# Shaping a minibinder for a Romboutsia HNH motif protein

The target is an HNH endonuclease signature motif containing protein from Romboutsia, or possibly one domain of it. Its binding site consists mostly of loops rich in aromatic and aliphatic side chains, along with several charged residues.

Target sequence: MIIISLVSCNYCGKLHKRGTKCNSKPKVKRNKDYDKIYNSYRWQQLRDSVKKESMYFCQVCCRLEGIVVPNYSDEVHHVVPITEDISRAYDRDNLLPLCTMHHDEIHLNKLNSIKKIEEHFKINFKEENRFLK

The starting binder, 69 residues long: NIFDELDGVTARVISKDKDRIRIEFKHGGKTYEVEAPKSLLPKLKKEMSPDEALKVIALVYILKLRKLQ

In silico complex, binder last:
Amino acid sequence: MIIISLVSCNYCGKLHKRGTKCNSKPKVKRNKDYDKIYNSYRWQQLRDSVKKESMYFCQVCCRLEGIVVPNYSDEVHHVVPITEDISRAYDRDNLLPLCTMHHDEIHLNKLNSIKKIEEHFKINFKEENRFLK
Amino acid sequence: NIFDELDGVTARVISKDKDRIRIEFKHGGKTYEVEAPKSLLPKLKKEMSPDEALKVIALVYILKLRKLQ
């Protein structure tokens, strides 16, 4: 006699064995290599350095004319995601300090290059808009 | 380097409400008032002293005003 525990799936509505993954589940693929990067001392030092260089402000907020006081840089975003190019994980030119709101908007719209971000927000990162220089 | 520009800035919180803080600061012989998100100051205080956090908000406000002109 075999007892099988079935649960209703939140993604497809069908019954699955408990603990199985649904093929209909939207997936952001994660693996041990990405966790190693984000947990590394090298990343933590780089992230802190990049945030400090920006005075801890969201770099999109800084360049939007309608925002007088920028938001805090909650995240340091990989412009080209590490899932697309892991070799750029520690590349400072691929790192952009962002508030949660702009970080989420960039993700939602799949803006995976500086040019796409600039076009979306109608801003220019090459313009010297850093508040200290 | 982020604090090289803060010399000569004095700043204080003058009021708070549910979502905003008002900061008075003085620079270059002028007095300014700015409203900022209430959450900004606690987040900056994780990275720097309370006095430095107020001055950083004041500095970014001055720089944004100069750019908008």

Nothing here is measured in a lab: both structures and outcomes are computed predictions. Each step mutates the best design so far, called the reference, and is compared with it. Target residues are labelled as such; all others belong to the binder.

## Helices 1 and 3 and strand 3

Q: In step 1, does the F3W, V60Y variant bind more tightly or more loosely than the starting design?

A: More tightly, by prediction, so it becomes the reference. In helix 1, F3 has no steady contact, whereas the larger W3 rests against target K52, M55 and Y56. In helix 3, Y60 keeps valine's contacts with target F57 and P70 and trades target F131 for C62. The new tryptophan packing plausibly helps, but neither mutation is tested alone.

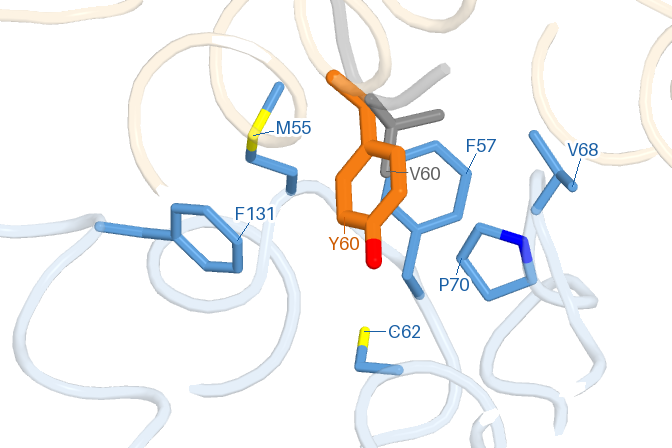
V60Y, with the old side chain gray, the new one orange, and target residues including F57, C62, P70 and F131 blue. Only one of the repeated predictions is pictured each time, with dashes for its possible hydrogen bonds; the text follows the consensus of the predictions, so the two can differ.

Q: Does V34F, in step 2, make the binder stick better?

A: No, predicted binding worsens, and the reference stands. V34, in strand 3, grazes target V68 and V69; phenylalanine settles against target V69, while I57 loses its contact there. The ring may simply displace an existing partner.

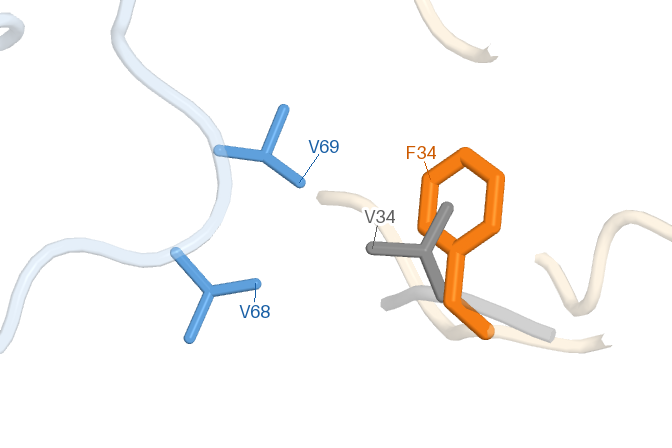
V34F beside target V68 and V69.

Q: Would you expect step 3, I2P with P50Y, to destabilise the complex?

A: No, predicted stability stays about the same, and neither mutation is kept. Proline touches target M55 as isoleucine does, and a helix's first turn often accommodates it. Position 50 makes no lasting target contact with either side chain.

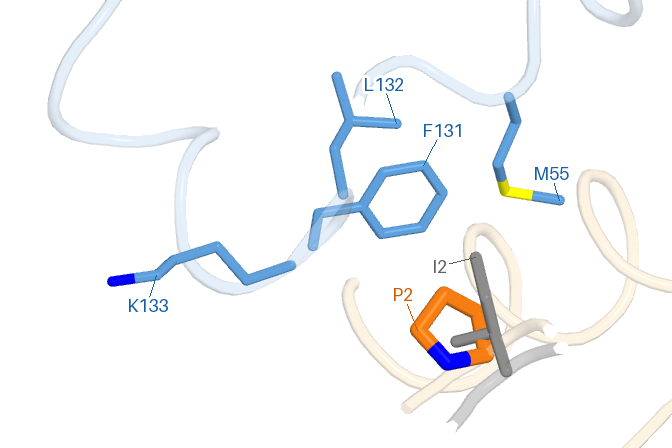
I2P with target M55, F131, L132 and K133.

## Helices 2 and 3

Q: What's the binding verdict on step 4, which combines E47H, V56A and Y60A?

A: Favorable: stronger predicted binding, and all three enter the reference. In helix 2, H47 gives up glutamate's salt bridge to target K51 but still lies against target Y56 and Y72, hydrogen bonding to the latter. A56 touches target M55 as well as F57, while A60 keeps target F57 and P70 and releases C62.

Nearby, W3 gains a hydrogen bond to the backbone of target K52, L6 reaches target M55, and L44 shifts from target Y56 and Y72 to F57. Smaller side chains may let helix 3 sit closer, though the credit cannot be divided.

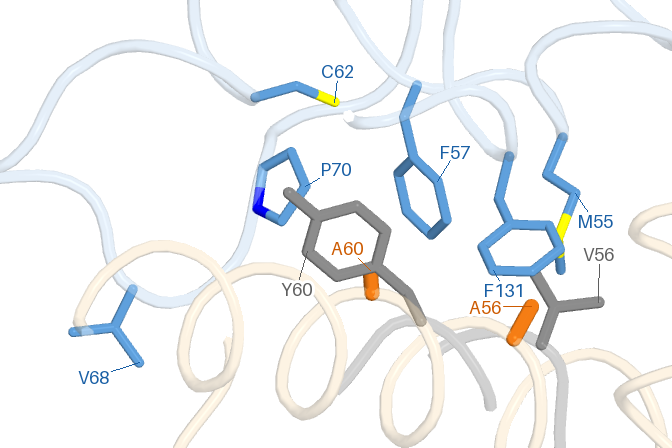
Y60A and V56A with target M55, F57, C62 and P70.

Q: A quick check on step 5, E5K with K64E: gain, loss, or wash?

A: A large predicted loss, so both are dropped. K64, in helix 3, hydrogen bonds to the backbone of target C61, C62, L64 and I67. Glutamate cannot donate such bonds and instead forms a salt bridge with target R130. K5 only brushes target L132 and K133, where E5 has no steady contact, so losing K64 is the likelier cause.

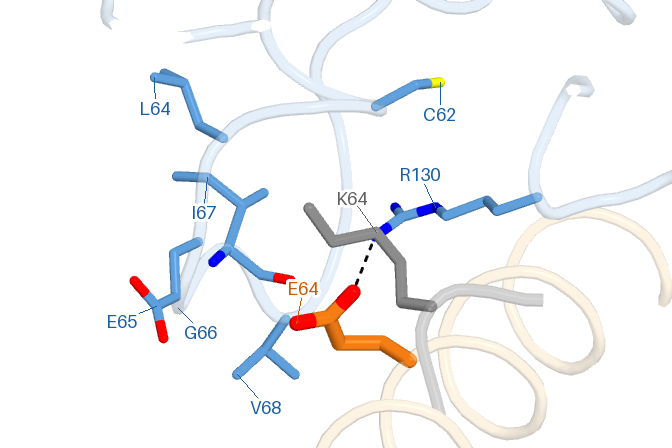
K64E with target C62, L64, I67 and R130.

## Helix 1 and the target's M55 patch

Q: What's the effect of W3Y in step 6?

A: Neutral, as modelled, and W3 stays. Tyrosine preserves the hydrogen bond to the backbone of target K52 and the packing against target K52 and M55. It misses target Y56, suggesting that this particular contact is dispensable.

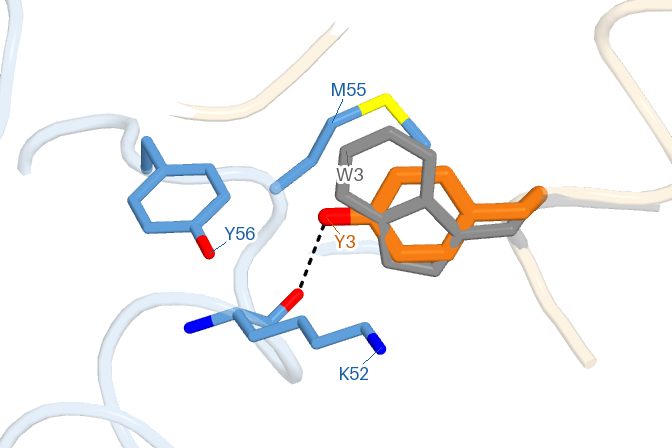
W3Y beside target K52, M55 and Y56.

Q: Does step 7, I2V with L6P, give a tighter or looser binder than the reference?

A: Looser, by prediction, so neither is kept. V2 retains target M55 but loses target F131 and L132, and P6 loses leucine's contact with target M55. W3 also lets go of target K52 and Y56. Proline this far into helix 1 may distort it, which would explain why a neighbor suffers.

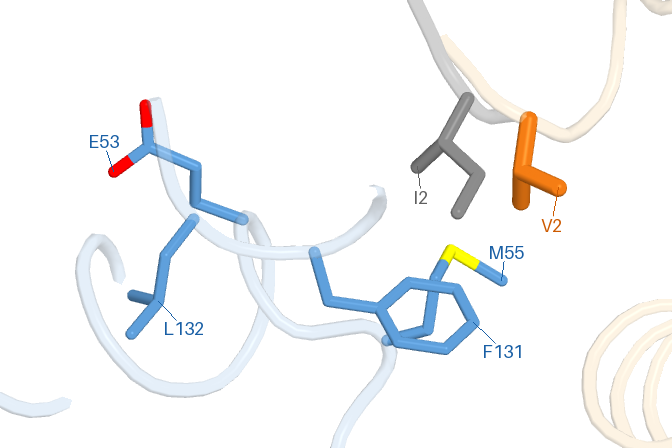
I2V with target E53, M55, F131 and L132.

Q: Do I2P and L63Q, in step 8, help the binder stick?

A: No, predicted binding stays roughly where it is, as does the reference. P2 holds only target M55, while Q63 maintains leucine's contact with target F131 and adds target N129. Isoleucine's longer reach at position 2 appears optional here.

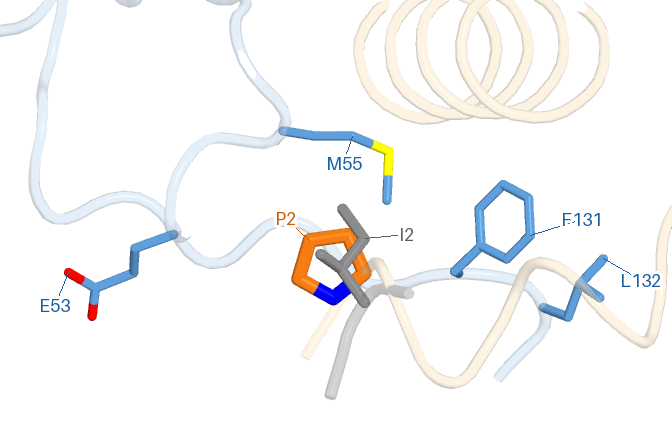
I2P with target E53, M55, F131 and L132.

## Strand 3 and the helical contacts

Q: Would you expect A36G, step 9, to destabilise the complex?

A: Yes, the complex is predicted to be less stable, and A36 remains. Both residues only skim target V69. Elsewhere, L6 loses target M55 and K67 gains a salt bridge to target E127. These contacts offer no clear explanation; glycine's flexibility may weaken strand 3.

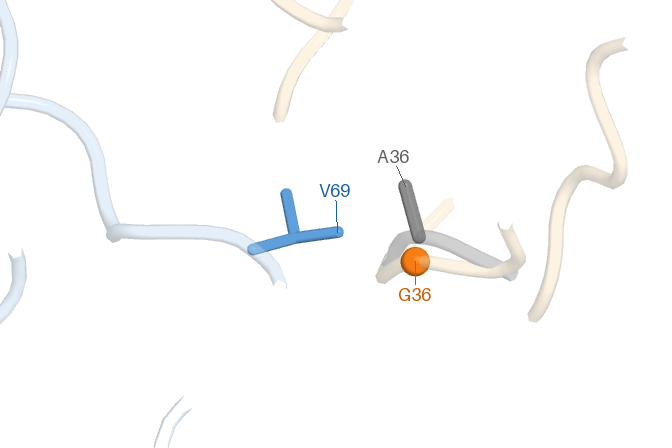
A36G beside target V69.

Q: What's the verdict on E35I, K43W and K64V in step 10?

A: Unfavorable: much weaker predicted binding, and the set is discarded. The variant cannot be placed reliably on the target, so its contacts are unknown. In the reference, E35 hardly meets target V69, but K43 lies against target Y72 and pairs with target D74. Tryptophan cannot make that salt bridge, nor can valine replace K64's hydrogen bonds; either loss could contribute.

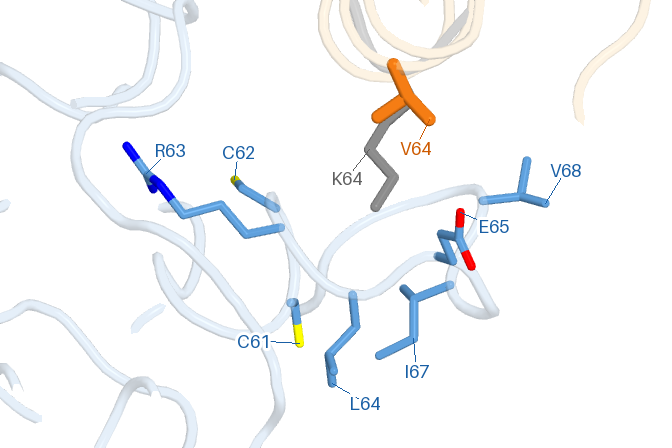
K64V laid onto the earlier design's pose, with target C61, C62, L64 and I67.

Q: Is I2T, in step 11, a gain, a loss, or a wash?

A: A predicted wash, so I2 is retained. Threonine still contacts target M55 and F131, losing only target L132. A smaller, partly polar residue seems sufficient here.

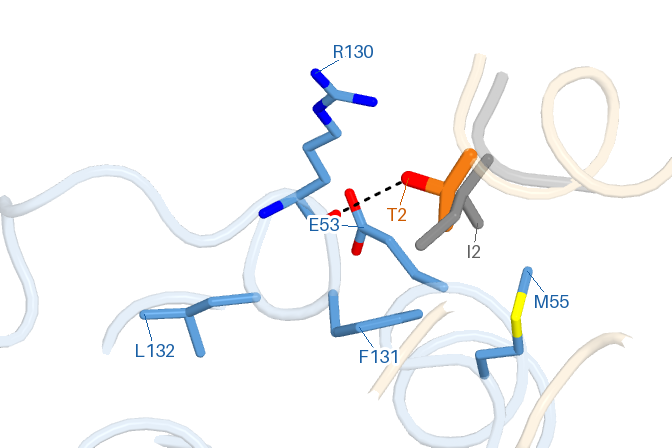
I2T with target M55, F131 and L132.

Q: Briefly, what effect do A36Y and K64M have in step 12?

A: Strongly negative, as computed, and both are dropped. Y36 makes fuller contact with target V69 than alanine does. M64 nestles against target C62, I67 and V68 but forms none of lysine's backbone hydrogen bonds. Since methionine is similar in length, the missing charged tip is a natural suspect, although tyrosine's bulk may also hurt.

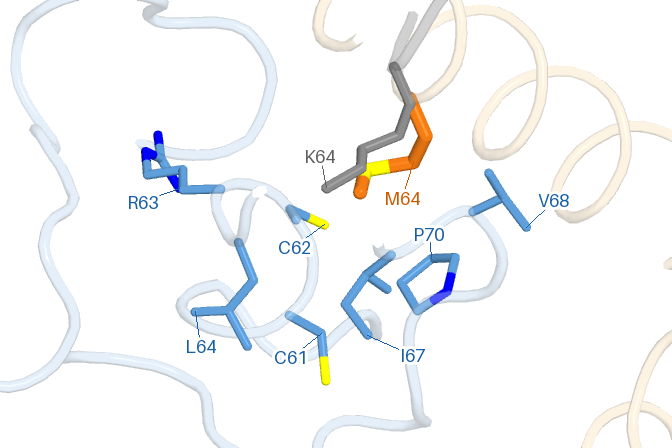
K64M with target C61, C62, L64, I67 and V68.

## The loop after helix 1

Q: With V9I in step 13, is binding tighter or looser?

A: Tighter than the reference, by prediction, so I9 is carried forward. Neither valine nor isoleucine has a steady target contact in this loop, so contacts do not explain the gain. The extra carbon might improve packing within the binder.

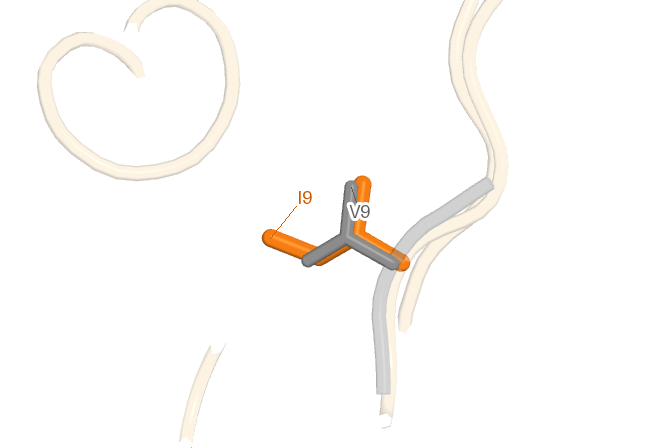
V9I, with no target residue close enough to be drawn.

## Across the three helices

Q: Does step 14, with L6R, A36L and L44R, make the binder stick better?

A: No, predicted binding is far worse, and the reference holds. No dependable bound arrangement emerges. In the reference, L6 and L44 cover target M55 and F57 respectively, hydrophobic surfaces that probably suit charged arginines poorly. Enlarging A36 near target V69 may add strain.

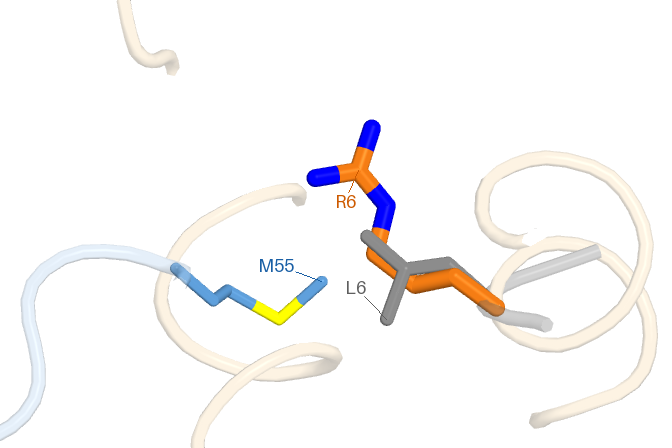
L6R laid onto the earlier design's pose, beside target M55.

Q: Would you expect W3E and K43I, step 15, to destabilise the complex?

A: Yes, modelled stability falls, and neither is adopted. E3 loses all of tryptophan's contacts with target K52, M55 and Y56. I43 still leans on target Y72 but cannot pair with target D74. Aromatic packing and a salt bridge vanish together, so their separate costs are unknown.

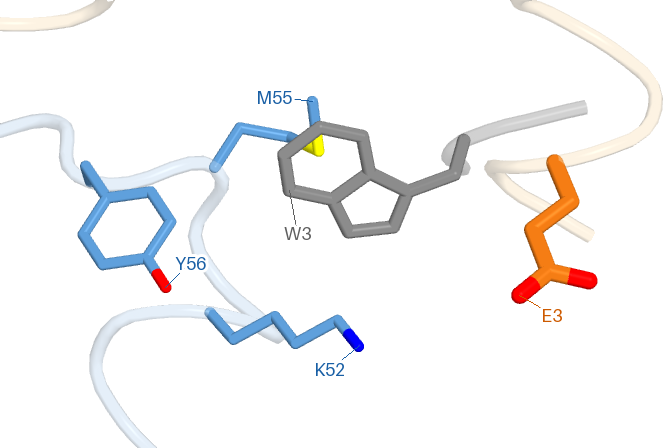
W3E beside target K52, M55 and Y56.

Q: What's the binding verdict on E35D, L40F and L44N in step 16?

A: Unfavorable: far weaker predicted binding, so none is kept. The variant's position on the target is too uncertain to read contacts. In the reference, L40 sits against target F57 and Y72, and L44 against target F57. A bulkier ring and a polar amide could disrupt this patch, while aspartate tends to suit strands poorly.

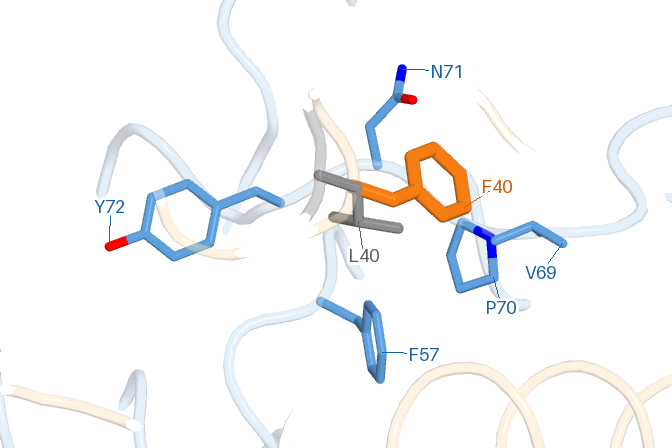
L40F laid onto the earlier design's pose, with target F57, P70 and Y72.

Q: Step 17 brings R66M and L68N: gain, loss, or wash?

A: A wash, by prediction, leaving the reference unchanged. M66 reaches target F131 where arginine has no steady partner, while N68 retains only a trace of leucine's contact with target E65. The changes may cancel, or both may matter little.

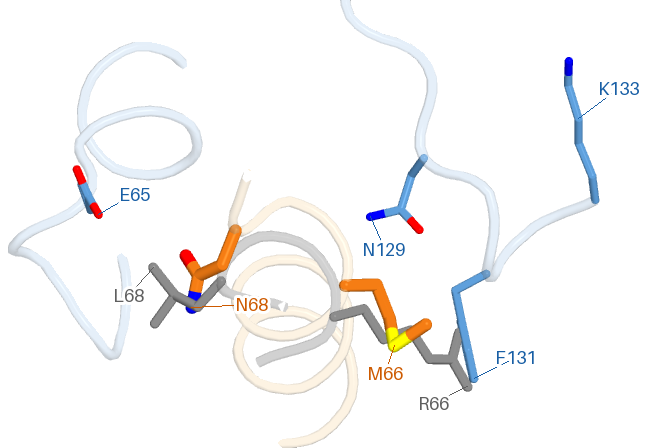
R66M and L68N with target E65, N129, F131 and K133.

## The whole interface

The best design comes from step 13 and carries F3W, V9I, E47H, V56A and V60A. Its predicted binding is far better than the start's, and its interface is modelled with confidence.

Final sequence: NIWDELDGITARVISKDKDRIRIEFKHGGKTYEVEAPKSLLPKLKKHMSPDEALKAIALAYILKLRKLQ

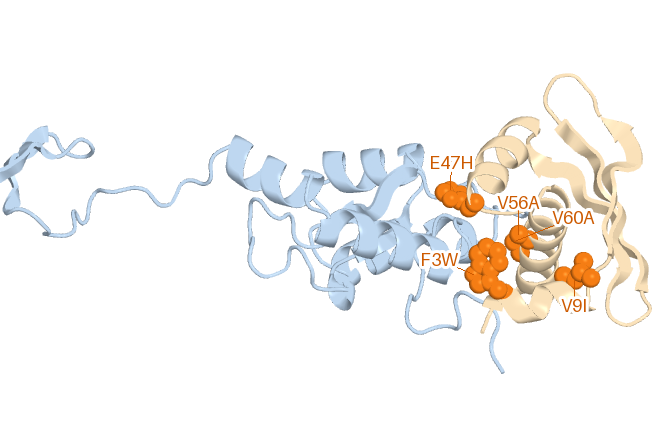
The final complex, with the target pale blue, the binder pale orange and side chains that differ from the start as orange spheres.

The predictions favor a large aromatic, tryptophan or tyrosine, at position 3 against target K52 and M55. They favor leucines at 6, 40 and 44 over target M55, F57 and Y72, and, as a group, alanines at 56 and 60 near target F57 with histidine at 47 bonding to target Y72. Isoleucine is preferred to valine at 9, away from the interface.

Among polar contacts, they favor lysine at 64 to hydrogen bond with the target backbone, and probably lysine at 43 to pair with target D74. Every variant lacking K64 fares far worse, though each carries other mutations too.

Position 2 is forgiving. The predictions argue against phenylalanine at 34 and glycine at 36 and, on the evidence of combined mutations, against glutamate at 3, proline or arginine at 6, bulky residues at 36 and polar residues at 44.